# Tuning a minibinder against a halobacterial small heat shock protein-like chaperone

The target is a molecular chaperone (small heat shock protein)-like protein from Halobacteria.

Target sequence: MSLSELRKSVGNALYRHVGRAHSQVQKHRSLPVDILENETTYQVVFDAPGVEPDDVQVRYLEGTVKIRINRFRQFRERYEMRFPGRGMELDGEADLPDDAIVDPDSGTATLTETGTLRIDIPKDSSVDDASDAETDELTVDE

Starting binder sequence: QPPRPASFYPVLVRNPDGRLEWVWQYFRSEEEREELLRYMRERGRRRWSEEELRRWLRRWRRR

All structures and outcomes here are computational predictions about the binding interface, not measurements.

## Trial 1: Trp24Lys + Glu50Met

On the binder's second strand, Trp24 pairs its backbone with target Val58 and rests against Val58, Tyr60, Pro104, Gly107, Ile119 and Ile121. Glu50, on the binder's second helix, forms a salt bridge with target Arg59.

Computed binding goes down sharply, and the starting design remains the template. No reliable bound arrangement emerges. Putting charged lysine into a hydrophobic patch is a likely cause, though the two mutations are not separated.

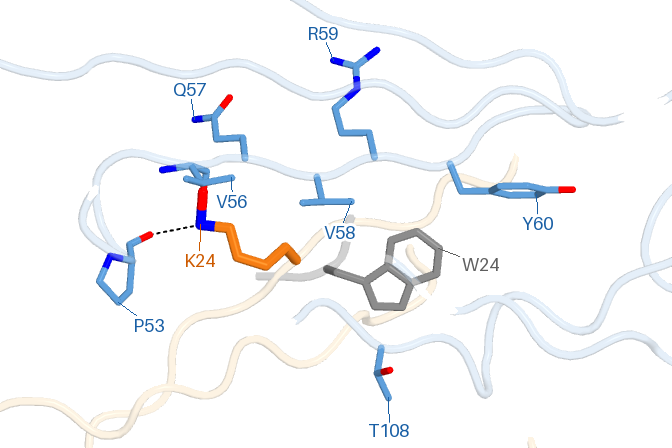
Trp24Lys near target Val56, Val58 and Tyr60, with the old side chain gray, the new one orange and target residues blue. Dashes in these pictures mark polar contacts in a single prediction; some don't hold up in repeat predictions, and the text doesn't count them.

## Trial 2: Glu50Ser + Arg61Asp

Both positions supply salt bridges from the binder's second helix, Glu50 to target Arg59 and Arg61 to target Asp54.

Predicted affinity is about the same, so the template stays. Neither new residue holds a contact. The binder shifts, and its Trp24 leaves target Ile119 and Ile121, while its Ala6 gains contact with Pro53 and a backbone hydrogen bond to Leu111. These changes may offset each other.

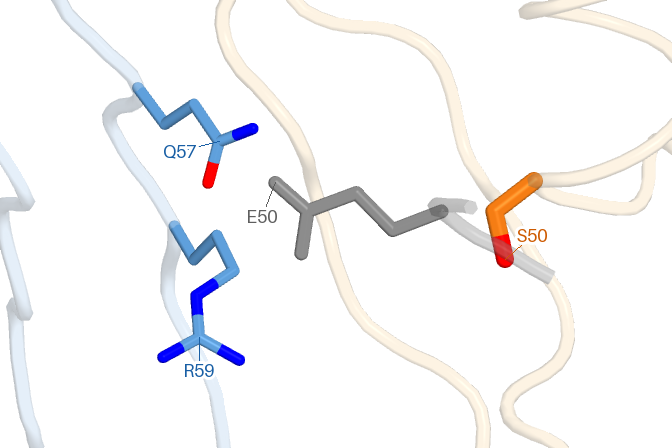
Glu50Ser beside target Gln57 and Arg59.

## Trial 3: Leu20Tyr + Arg28Ala

Binder Leu20, on the second strand, only grazes target Leu61. Binder Arg28 reaches from a loop to form a salt bridge with target Asp54.

The calculation has no real preference, and neither mutation is kept. Tyr20 stays peripheral, Ala28 makes no lasting contact, and binder Glu21 loses its bridge to target Arg59. Binder Ala6 again engages target Pro53 and Leu111, perhaps compensating.

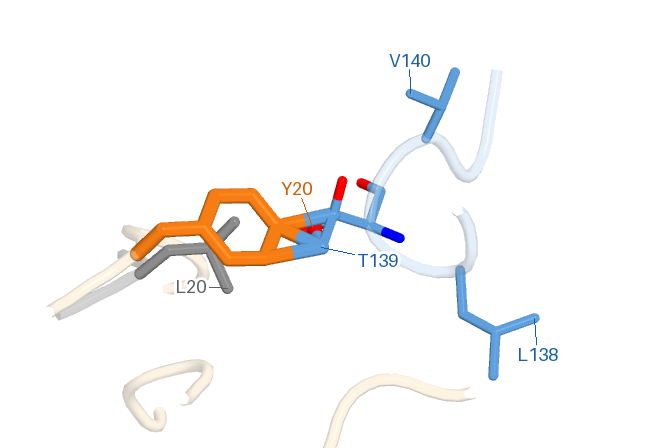
Leu20Tyr with target Leu138, Thr139 and Val140.

## Trial 4: Ser7Arg

Ser7 lies on the binder's first strand and has no persistent contact with the target.

The result is a predicted gain, and Ser7Arg enters the template. Arg7 itself only brushes target Ala109 and Thr110. Nearby, however, binder Pro5 settles against Thr110, and binder Ala6 meets Pro53 and pairs its backbone with Leu111. The benefit may therefore be indirect, through better seating of the strand.

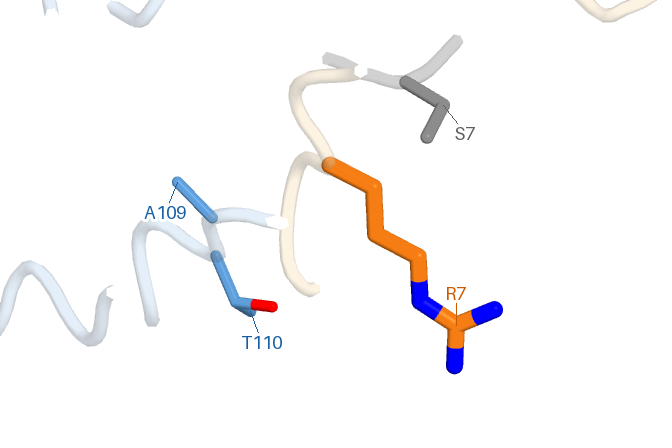
Ser7Arg next to target Ala109 and Thr110.

## Trial 5: Phe8Trp + Arg61Val

Phe8, on the binder's first strand, nestles among target Pro53, Val56 and Ala109 and shares a backbone hydrogen bond with Ala109. Binder Arg61 bridges to target Asp54.

This pair is strongly disfavored by the calculation and is dropped. The binder can no longer be placed with confidence. A bulkier ring and a missing salt bridge could both contribute.

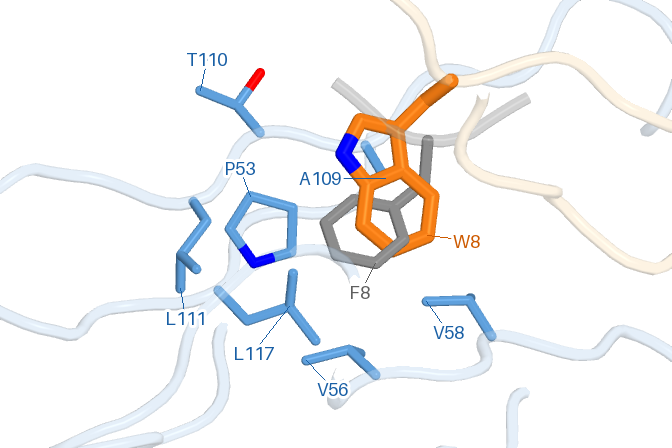
Phe8Trp among target Pro53, Val56, Ala109 and Leu111.

## Trial 6: Arg4Trp + Ala6Leu

Binder Arg4, in a loop, lightly touches target Glu113. Binder Ala6, on the first strand, contacts target Pro53 and the backbone of Leu111.

Computed binding holds level, leaving the template unchanged. Trp4 spreads over target Leu111, Thr112 and Glu113, and Leu6 repeats alanine's contacts, while binder Tyr26 loses touch with Asp54. Covering more surface does not necessarily improve a design.

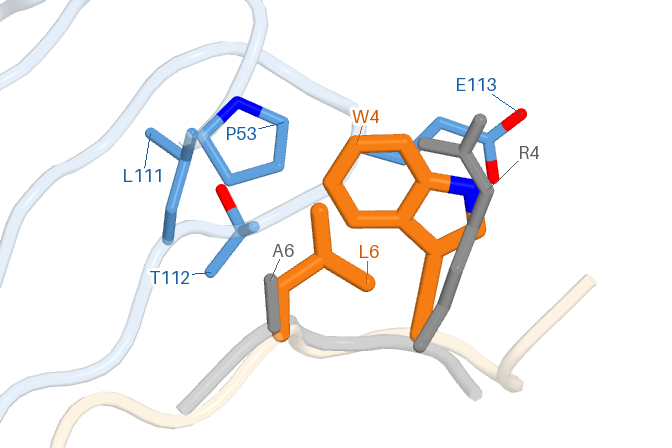
Arg4Trp + Ala6Leu with target Pro53, Leu111, Thr112 and Glu113.

## Trial 7: Glu50Ser

Binder Glu50, the salt-bridge partner of target Arg59, now changes alone.

There is no appreciable predicted gain or loss, and the template keeps Glu50. Serine has no stable target contact, and binder Tyr9 and Pro10 lose contacts with Thr108 and Gly107. The bridge seems dispensable, possibly because binder Glu21 also pairs with Arg59.

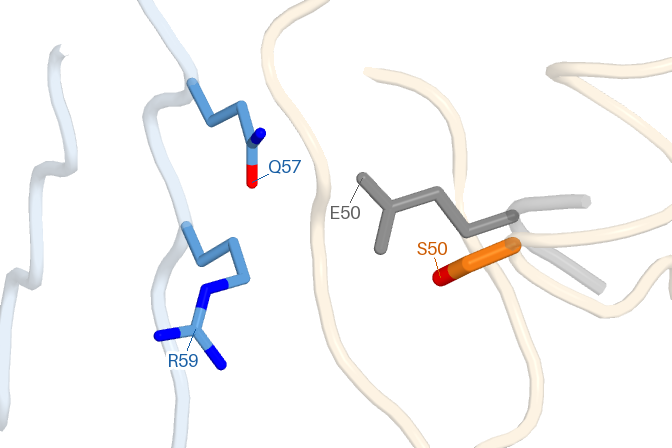
Glu50Ser near target Gln57 and Arg59.

## Trial 8: Phe8Trp + Tyr26Asn

Binder Phe8 sits against target Pro53, Val56 and Ala109, while the binder's loop residue Tyr26 leans on Pro53 and Asp54.

The variant is a poorer predicted binder and is set aside. Trp8 keeps the old contacts and adds target Thr110 and Leu111, so the larger ring can fit. However, Asn26 disengages, and binder Arg61 loses its bridge to Asp54. Losses around Asp54 may outweigh the extra packing.

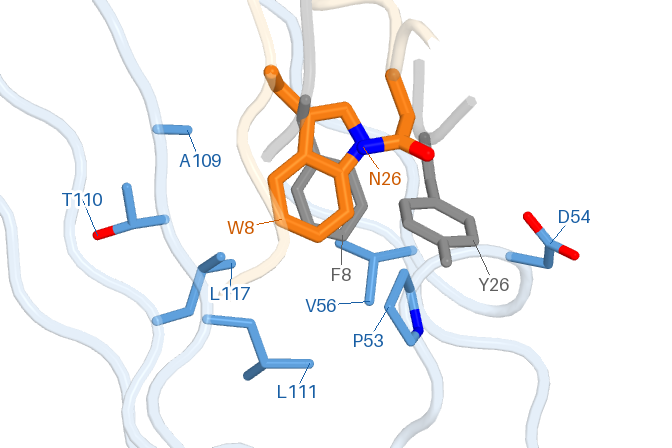
Phe8Trp + Tyr26Asn with target Pro53, Asp54, Val56 and Ala109.

## Trial 9: Ala6Ile + Glu21Trp

Binder Ala6 meets target Pro53 and Leu111. Glu21, on the binder's second strand, lies along target Arg59 and forms a salt bridge with it.

Predicted affinity decreases, so the template stands. Ile6 preserves alanine's contacts. Trp21 lies against target Arg59 and Leu61 but offers no negative charge, which makes the lost bridge the likelier explanation.

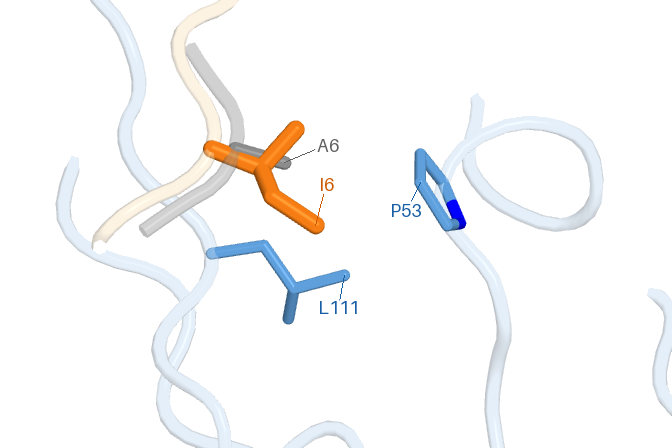
Ala6Ile beside target Pro53 and Leu111.

## Trial 10: Arg61Glu

This mutation reverses the charge of binder Arg61, which pairs with target Asp54.

A predicted loss follows, and arginine is retained. Glu61 finds no steady partner, and binder Tyr26 also slips off Asp54. The bridge appears useful in this template, although Arg61Asp was tolerated in trial 2, where the binder shifted and gained other contacts.

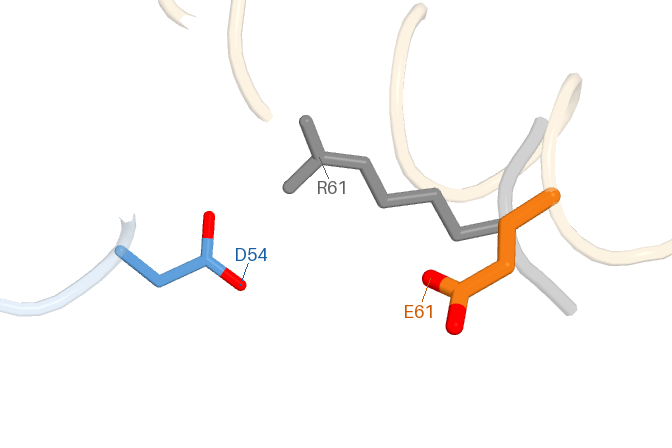
Arg61Glu with target Asp54.

## Trial 11: Trp24Phe + Glu50Arg

Binder Trp24 covers target Val58, Pro104, Gly107, Ile119 and Ile121, and binder Glu50 bridges to target Arg59.

Computed binding goes up, and both mutations join the template. Phe24 keeps the backbone bond to Val58 and contacts Val58, Gly107, Thr108, Ala109 and Ile119. Arg50 lies against target Arg59 despite their like charges. The smaller, still hydrophobic ring may suit the patch better, but neither mutation can be credited alone.

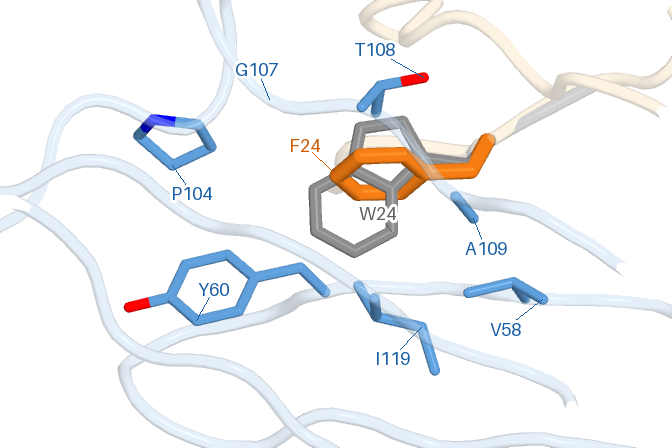
Trp24Phe among target Val58, Gly107, Thr108, Ala109 and Ile119.

## Trial 12: Phe8Trp + Arg28Met

Binder Phe8 touches target Pro53, Val56 and Ala109, with its backbone hydrogen-bonded to Thr108 and Ala109. Binder Arg28 pairs with target Asp54.

The predicted loss is large, and the pair is discarded. With no dependable model of the complex, new contacts cannot be read. As in trial 5, enlarging the ring while removing a charged partner of Asp54 may disturb too much at once.

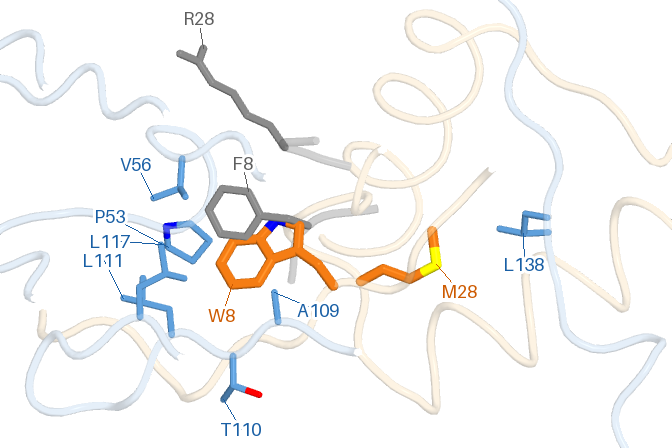
Phe8Trp + Arg28Met with target Pro53, Val56, Ala109 and Leu138.

## Trial 13: Pro5Ser + Phe8Leu

In a binder loop, Pro5 skims target Thr110, Leu111 and Thr112. Binder Phe8 spans target Pro53, Val56 and Ala109.

Predicted affinity hardly moves, and the template is retained. Ser5 is as loosely engaged as proline. Leu8 keeps the packing and backbone bond with Ala109 but gives up Pro53 and Val56, suggesting that an aromatic ring is not essential here.

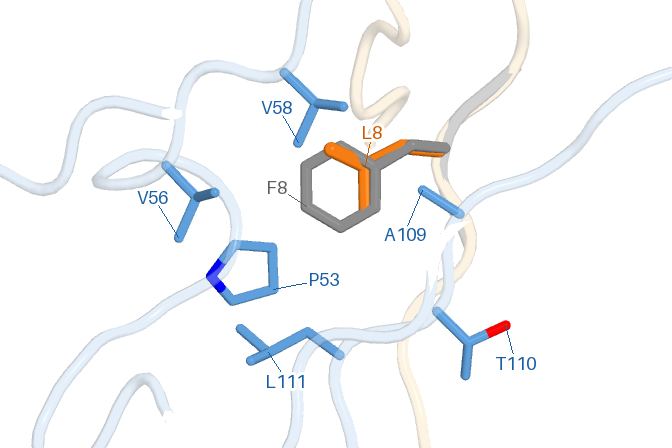
Phe8Leu near target Pro53, Val56 and Ala109.

## Trial 14: Phe8Ile + Glu21Lys

Binder Phe8, beside target Pro53, Val56 and Ala109, changes together with Glu21, which touches target Leu61 and bridges to Arg59.

This is a much poorer predicted binder and is not carried forward. Ile8 holds on to Ala109 much as leucine did, while Lys21 places a positive charge next to Arg59. Turning attraction into repulsion is probably the main cost, though isoleucine's different branching may also matter.

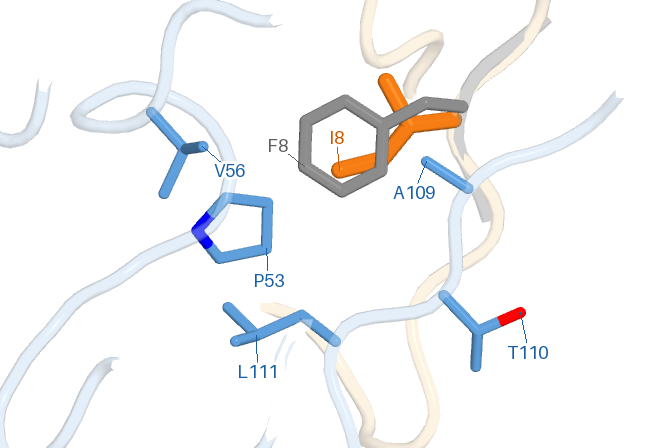
Phe8Ile near target Pro53, Val56 and Ala109.

## Trial 15: Trp22Thr + Leu53Tyr

Trp22, on the binder's second strand, pairs its backbone with target Tyr60, rests on Tyr60, Pro104 and Asp105, and hydrogen-bonds to Asp105. Leu53, on the binder's second helix, has no regular target contact.

The calculation disfavors the pair, and the template stays. Thr22 keeps both hydrogen bonds but packs only against Pro104, Tyr53 remains uninvolved, and the binder shifts. Reduced packing at position 22 or added bulk in the helix could be responsible.

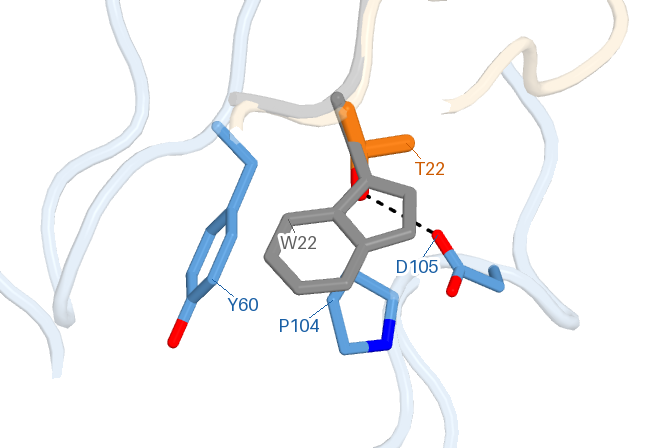
Trp22Thr beside target Tyr60, Pro104 and Asp105.

## Trial 16: Trp22Val + Arg50Gln

Binder Trp22 rests on target Tyr60, Pro104 and Asp105, and binder Arg50 lies against target Arg59.

Predicted affinity increases, making this variant the template. Val22 retains the backbone bond to Tyr60 and the packing with Pro104 and Asp105. Gln50 contacts target Gln57 and hydrogen-bonds to the Val58 backbone, while binder Arg54 gains contacts with Gln57 and the Asp54 backbone. Relief of charge repulsion and new hydrogen bonds plausibly help, though valine's share is unresolved.

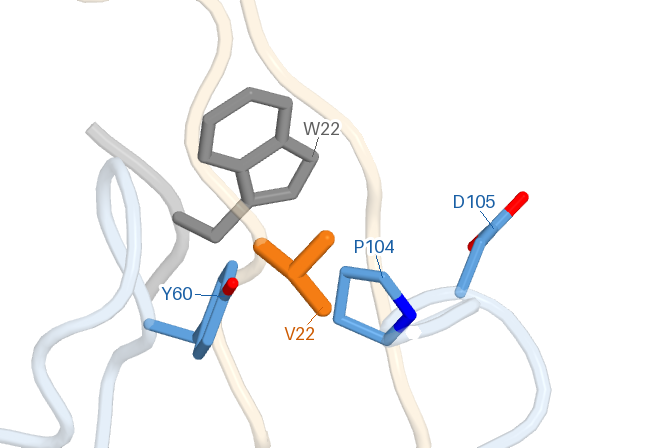
Trp22Val beside target Tyr60, Pro104 and Asp105.

## Trial 17: Arg28Met

Uncharged methionine replaces binder Arg28, the loop's salt-bridge partner for target Asp54.

Computed binding goes down steeply, and the mutation is rejected. Met28 holds no contact, and the binder moves: its Val22, Tyr26 and Gln50 part from target Asp105, Asp54 and Gln57, respectively, while contacts appear with target Leu138. Arg28 may help orient this template. Since Arg28Ala was tolerated in trial 3, the cost seems to depend on the replacement or the surrounding sequence.

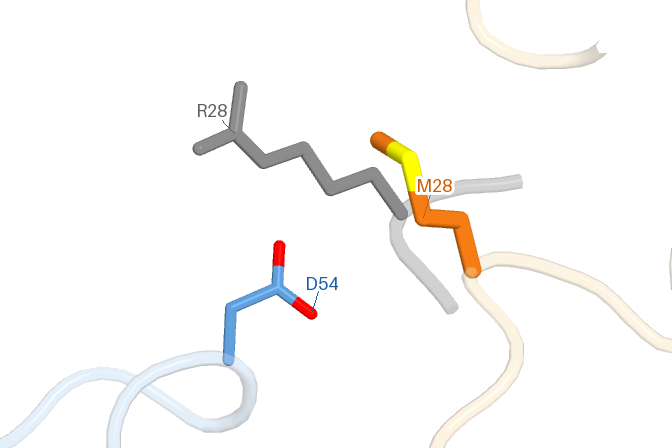
Arg28Met with target Asp54.

## Ser7Arg + Trp22Val + Trp24Phe + Glu50Gln

The best design is the template from trial 16, a far better predicted binder than the start.

Final binder sequence: QPPRPARFYPVLVRNPDGRLEVVFQYFRSEEEREELLRYMRERGRRRWSQEELRRWLRRWRRR

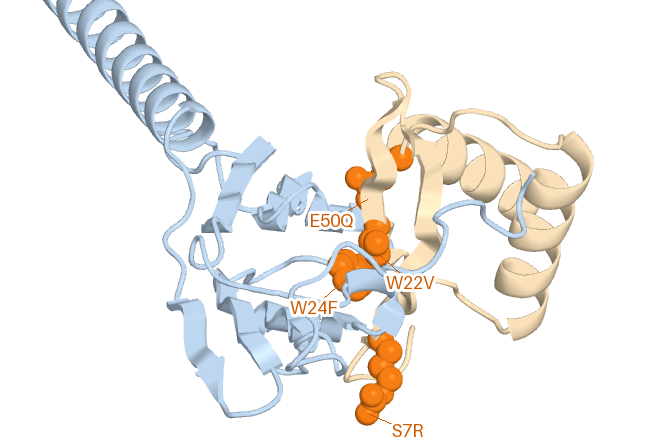
The final complex, with the target pale blue, the binder pale orange and the side chains of Ser7Arg + Trp22Val + Trp24Phe + Glu50Gln as orange spheres.

## What this target wants from a binder

The predictions favor two binder strands that pair with the target's backbone: positions 6 and 8 with target Leu111 and Ala109, and positions 22 and 24 with target Tyr60 and Val58. Moderately sized hydrophobic side chains suit them, namely Phe8 (leucine is tolerated), Val22 and Phe24. Arg7 is favored alongside, apparently indirectly.

Around this core, the calculation prefers complementary charge, with binder Glu21 facing target Arg59, and binder Arg28 and Arg61 facing target Asp54. The best design also keeps aromatic Tyr26 against target Pro53 and places a neutral hydrogen-bonding glutamine at position 50.

The predictions argue most directly against methionine at binder position 28 and glutamate at 61. Paired mutations also caution against lysine at 24, loss of the negative charge at 21, and tryptophan at 8.